Engineer: The target is a double-stranded DNA-binding protein from Nitrososphaerota.

Target sequence: MTEEDKELEILKAKRLREMQKNINEQQKQEDLKAQKLSSPDVPSPREILIKQLGYRGLEVLQNAETQFSNETQLVVIKLAELIQSGEVTETIDGGKLLTLIN

Starting minibinder: SPYIELFLALVRIFRRIKRRFRRERRRRGGFSADQIRNFRIRIASAEDLIERFLRSGSEEEKRKLLIDLFASILVMIAMLTEVRREARRRRQ

In silico complex, binder last:
Amino acid sequence: MTEEDKELEILKAKRLREMQKNINEQQKQEDLKAQKLSSPDVPSPREILIKQLGYRGLEVLQNAETQFSNETQLVVIKLAELIQSGEVTETIDGGKLLTLIN
Amino acid sequence: SPYIELFLALVRIFRRIKRRFRRERRRRGGFSADQIRNFRIRIASAEDLIERFLRSGSEEEKRKLLIDLFASILVMIAMLTEVRREARRRRQ
């Protein structure tokens, strides 16, 4: 790995950390809004995402939930919002790549 | 952008995956040579997806990149899970 590659990685990390700081403040507000808008008679974000996942989708999501619970919870909520709004319509088929690896 | 928070969550998971890969690679009986090679290819692919997301000016391209990044992350988590199962099996 060259010295230029290391400098580029450091700059990317700094940029990502600064973006994260700004988003954490906005995320706190949006999380409160999402909780208020949730209703017991709609499918949960997790149920919405599972329907969109392909082969072995529940299994791989459970692995992520077990190992990276906080981050996965946010991913589930945000991705379900995009599915519900119609912005994500395609099947999320990481399982196809799993069969090619195995 | 509706994708930034999702992207940053995925990047956080990816960084933890990389730390766990480095830790598991140092352990005896962890990864096979083929598993290390395959995992490094996956890491490089995910880093490319992240960089392309940061460079992209198209919301449609960002959406496609996020879907690919999420799928790649799920695959890497499954690979880490399998390495742990194989290591546990060998100790018995």

Analyst: All the structures and binding changes we discuss are computational predictions, not experimental observations.

Engineer: What do R63→K and R84→V, in the binder's third helix, do?

Analyst: They are predicted to diminish binding. Binder R63 hydrogen-bonds to the backbone of target E87, rests against V88 and forms a salt bridge with E90. The shorter lysine keeps only the hydrogen bond, and nearby binder I67 and F70 lose some packing. Position 84 has no stable contact either way, so R63→K is the likelier cause. The starting design remains our template, the best so far.

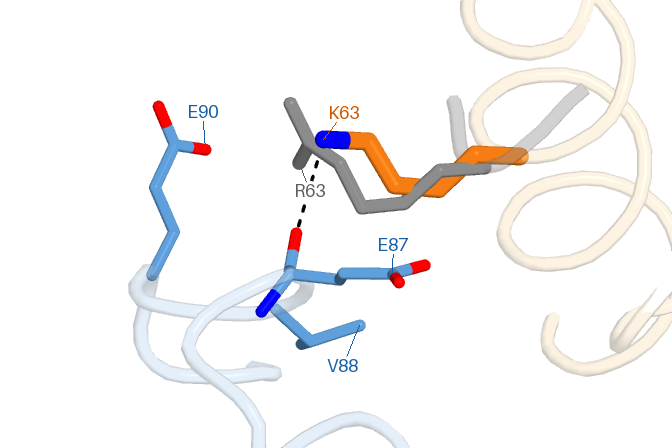
R63→K beside target E87, V88 and E90, with the old side chain gray, the new one orange and target residues blue. Only one of the repeated predictions is pictured each time, with dashes for its possible hydrogen bonds; the text counts only contacts that most of the models share.

Engineer: How about E5→K and I17→T in the first helix?

Analyst: This pair is predicted to diminish binding sharply. Binder E5 forms a salt bridge with target K78. Lysine pairs with target E30 instead, but puts a positive charge beside K78. Meanwhile, the smaller, polar T17 scarcely reaches target F68, where isoleucine packed. Either edit could be costly.

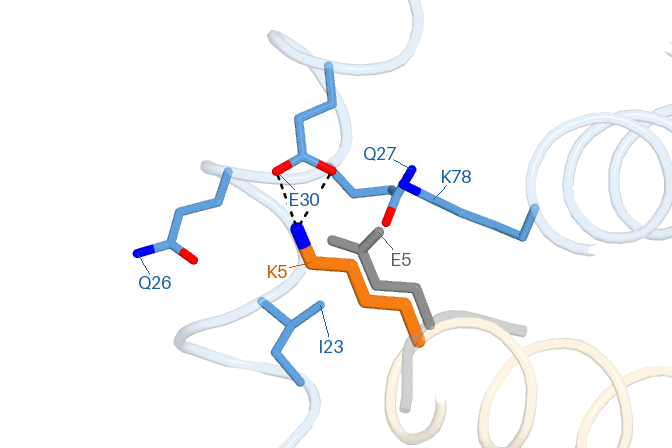
E5→K with target I23, E30 and K78.

Engineer: And A9→G and R20→G in the first helix, with E51→Q in the second?

Analyst: Binding is predicted to diminish. The binder loses A9's packing against target L74 and R20's hydrogen bond to target Q67, while position 51 has no lasting contact before or after. Glycine also tends to loosen helices, which may add to the loss.

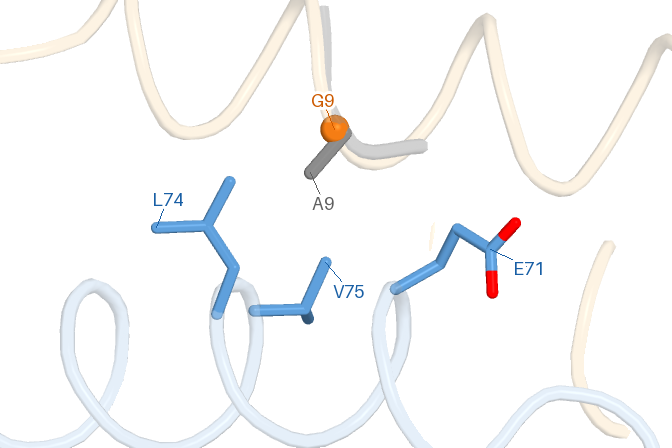
A9→G near target E71, L74 and V75.

Engineer: What happens with V75→A, M79→L and T81→I in the third helix?

Analyst: They are predicted to boost binding, and all enter the template. Binder T81 hydrogen-bonds to target Q67, whereas isoleucine lies against target V60 and N63. Covering the nonpolar V60 plausibly helps, though the edit isn't isolated. Binder position 75 only grazes target L97 in both forms, and position 79 has no steady partner. Elsewhere, binder Y3 gains a hydrogen bond to target E87, while binder R63 loses its salt bridge.

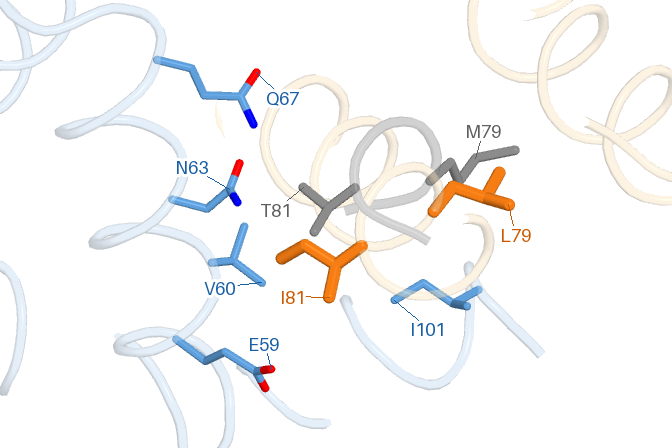
T81→I and M79→L with target V60, N63, Q67 and I101.

Engineer: What about E5→R and L10→R in the first helix?

Analyst: They are predicted to diminish binding greatly. The variant has no reliable placement on the target, so I can only reason from the template. R5 would replace a salt bridge to target K78 with repulsion, and R10 would bring a charge to where leucine meets the nonpolar target V75.

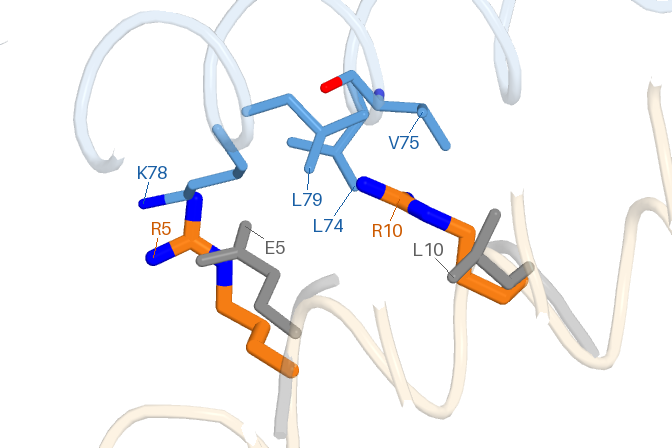
E5→R and L10→R laid onto the template's pose, near target V75 and K78.

Engineer: In the same helix, what do L6→F and I13→R give?

Analyst: Predicted binding diminishes steeply, with no trustworthy bound structure. Binder L6 fits among target V75, K78 and L79, where a rigid ring may be too bulky. Binder I13 lies against target F68 and E71. Arginine might pair with that glutamate, but would give up compact hydrophobic packing.

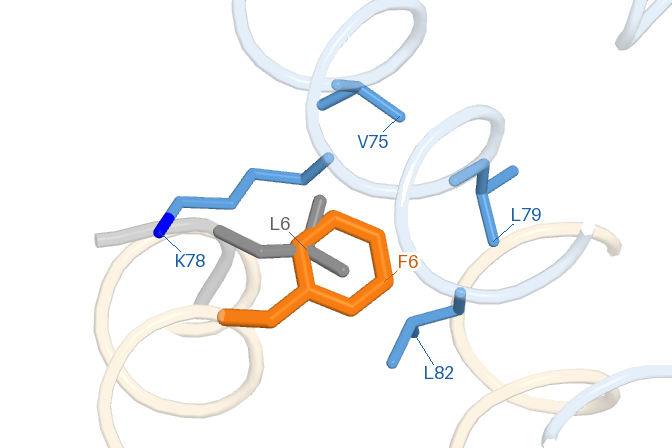
L6→F among target V75, K78, L79 and L82.

Engineer: How do A9→L and I13→L fare, with R85→K in the third helix?

Analyst: They are predicted to leave binding about the same, so the template stays. Binder L9 keeps target L74 and also reaches V75, while binder L13 still meets target F68 and E71. Binder K85 loses both a salt bridge to target E59 and a like-charge approach to target R56, which may offset each other. Leucine seems tolerated at positions 9 and 13.

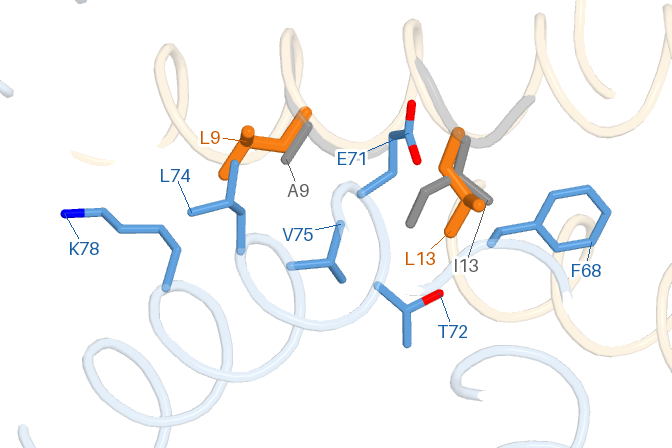
I13→L and A9→L with target F68, E71, L74 and V75, the old binder laid onto the new pose.

Engineer: What follows from L8→G in the first helix and I77→G in the third?

Analyst: These edits are predicted to diminish binding severely. Binder I77 nestles among target V60, N63, A64 and F68, and glycine gives all of that up. Binder L8 has no stable contact in this template. The lost I77 packing is the clearest explanation, although either glycine could destabilize its helix.

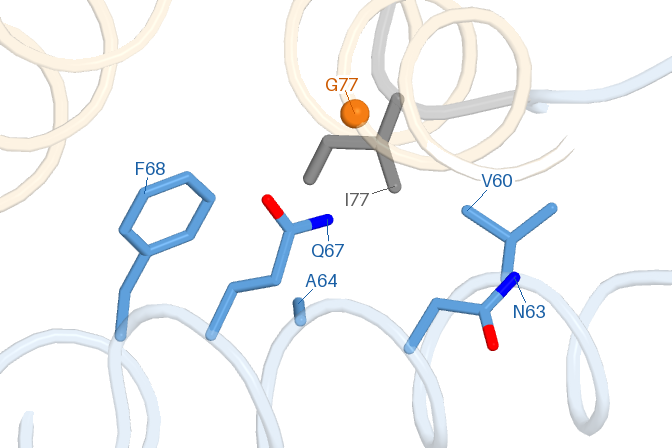
I77→G facing target V60, N63, A64 and F68.

Engineer: And Y3→M in the first helix with F70→Y in the third?

Analyst: Binding is predicted to diminish greatly, and the variant's placement is uncertain. Binder Y3 rests on target L82 and hydrogen-bonds to E87, a bond methionine's side chain cannot donate. Binder F70 sits among target L49, V75, L79 and I92, nonpolar side chains that offer no partner for tyrosine's hydroxyl. Both edits could hurt.

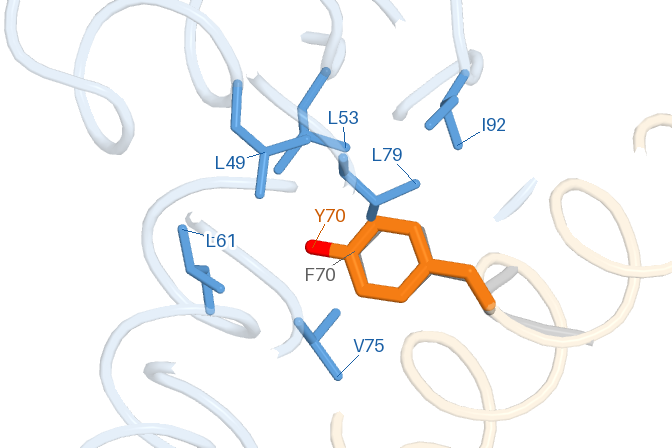
F70→Y laid onto the template's pose, among target L49, V75, L79 and I92.

Engineer: What if F70→Y comes with R16→I, in the first helix?

Analyst: That too is predicted to diminish binding sharply, again without a dependable pose. Isoleucine cannot supply binder R16's salt bridge to target E71 or its hydrogen bond to the backbone of Q67. The shared edit suggests that burying a hydroxyl at position 70 is costly, but neither round isolates it.

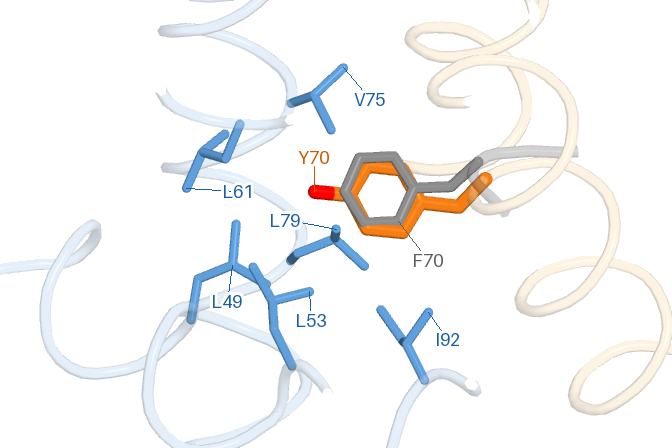
F70→Y with target L49, L53, L61, V75, L79 and I92.

Engineer: How about F70→A and E82→D, both in the third helix?

Analyst: Together they are predicted to boost binding, and both carry forward. Alanine gives up the ring's packing and only brushes target I92, while binder D82 keeps the salt bridge to target R56. Binder L74 now reaches target I92, and binder A75 meets target L98, though binder I77 leaves target A64. Perhaps the smaller residue lets the helix settle differently, but the contacts don't fully explain the gain.

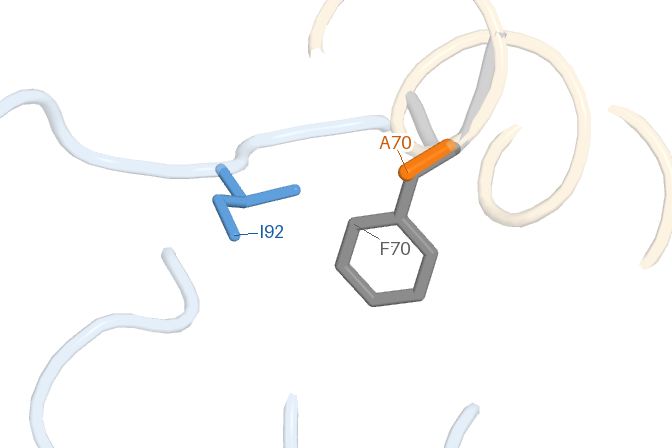
F70→A beside target I92, the old binder laid onto the new pose.

Engineer: What do R16→K in the first helix and E59→R in the third do?

Analyst: The prediction is a boost in binding, and this becomes the template. Binder K16 loses the backbone hydrogen bond to target Q67, but keeps the packing on F68 and the salt bridge to E71. Binder position 59, previously without a steady partner, now pairs with target E87, and binder R63 regains its bridge to target E90. Swapping negative for positive charge beside this acidic loop probably helps.

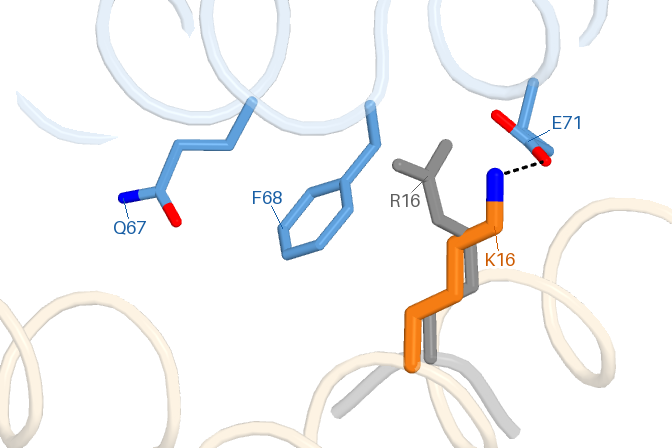
R16→K with target Q67, F68 and E71.

Engineer: And Y3→F and I17→M, with D34→R in the second helix?

Analyst: They are predicted to diminish binding greatly, leaving no convincing pose. Phenylalanine lacks the hydroxyl that binder Y3 offers target E87, and flexible methionine may fit target F68 less well than binder I17 does. Binder D34 has no regular contact. The effects can't be separated.

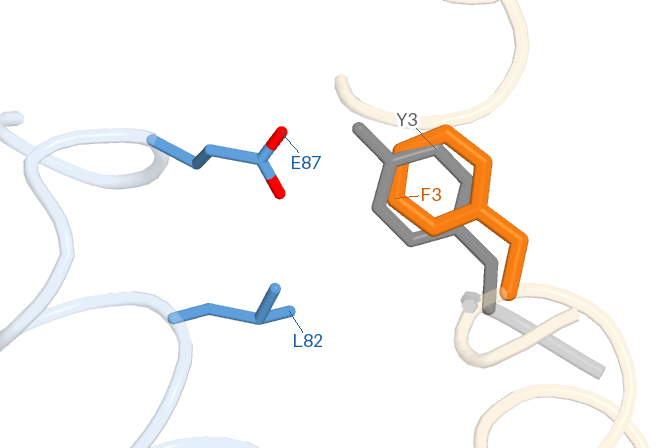
Y3→F laid onto the template's pose, beside target L82 and E87.

Engineer: What about A71→Y and R85→K in the third helix?

Analyst: Predicted binding diminishes steeply. Binder A71 sits against target L97. Tyrosine instead contacts target L53, I92 and K96 and hydrogen-bonds to the I92 backbone. However, binder Y3 loses its bond to target E87, and binder R42 leaves target L98. Binder K85 keeps arginine's charge contacts and was part of a neutral round earlier, so I suspect the bulky tyrosine, making local contacts at the expense of the wider fit.

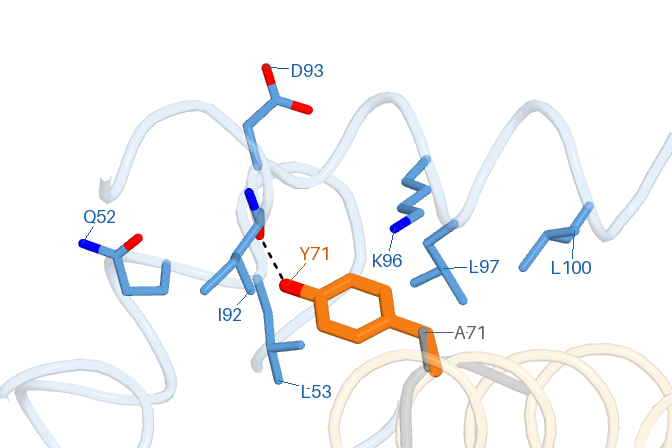
A71→Y with target L53, I92, K96 and L97, the old binder laid onto the new pose.

Engineer: How do R23→E in the first helix and A78→I in the third fare?

Analyst: They are predicted to diminish binding severely, with no reliable complex. Binder R23 has no stable contact, and binder A78 only skims target R56 and V60. That light contact need not mean spare room, and a branched isoleucine might push the helix away.

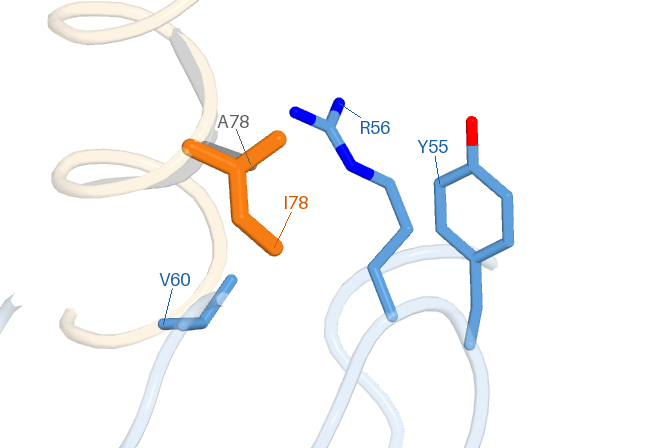
A78→I laid onto the template's pose, near target Y55, R56 and V60.

Engineer: What happens with I4→A and I17→M in the first helix?

Analyst: Binding is predicted to diminish greatly, and the pose is unresolved. Binder I4 has no steady target contact in the template, whereas binder I17 leans on target F68. Every round replacing I17 has fared much worse, which suggests that its shape matters, though other edits always accompany it.

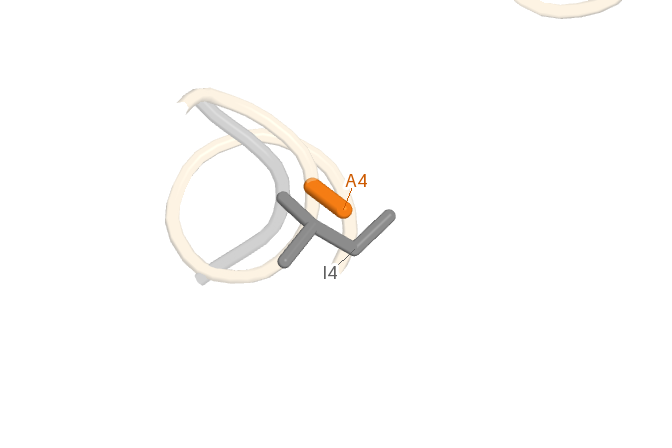
I4→A laid onto the template's pose, with no target residue close enough to draw.

Engineer: And R12→S, in the first helix, with A78→I?

Analyst: This pair is also predicted to diminish binding sharply, without a credible pose. Serine is probably too short to reproduce binder R12's packing against target E71. A second large loss involving A78→I supports crowding at position 78 without proving it.

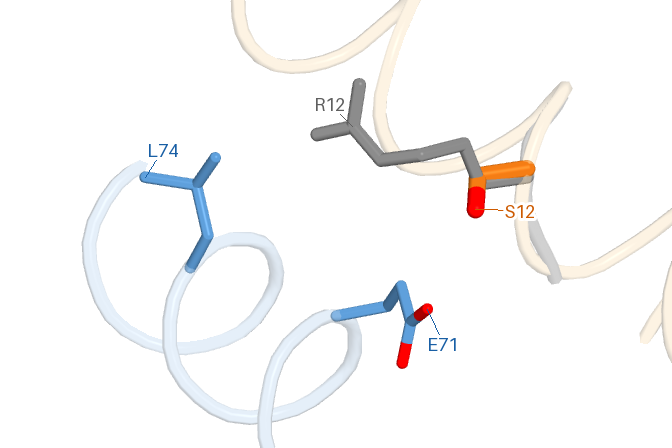
R12→S laid onto the template's pose, near target E71 and L74.

Engineer: Which design comes out best overall?

Analyst: The one carrying R16→K, E59→R, F70→A, V75→A, M79→L, T81→I and E82→D. Together these edits are predicted to boost binding greatly over the start, with a confidently modelled interface.

Its sequence: SPYIELFLALVRIFRKIKRRFRRERRRRGGFSADQIRNFRIRIASAEDLIERFLRSGSREEKRKLLIDLAASILAMIALLIDVRREARRRRQ

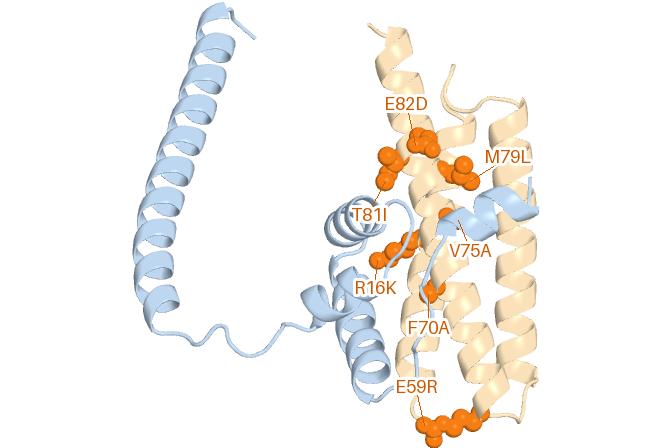
The final complex, with the target pale blue, the binder pale orange and side chains that differ from the start as orange spheres.

Engineer: So what does this target want from a binder?

Analyst: The predictions favor aliphatic packing from the first and third helices, although no edit is assessed alone. Binder L6, A9 and L10 cover the target's L74, V75 and L79 patch. Binder I13 and I17 meet target F68, and binder L74, I77 and I81 gather around target V60. Small alanines suit binder positions 70, 71, 75 and 78.

Around that core, they favor complementary polar groups: acidic binder residues at 5 and 82 for target K78 and R56, basic ones at 16, 59 and 63 for target E71, E87 and E90, and a tyrosine at 3 for target E87. They argue against positive charge at binder positions 5, 10 and 13, glycine in the contacting helices, an aromatic ring at 6, tyrosine at 70, and extra bulk at 71 or 78.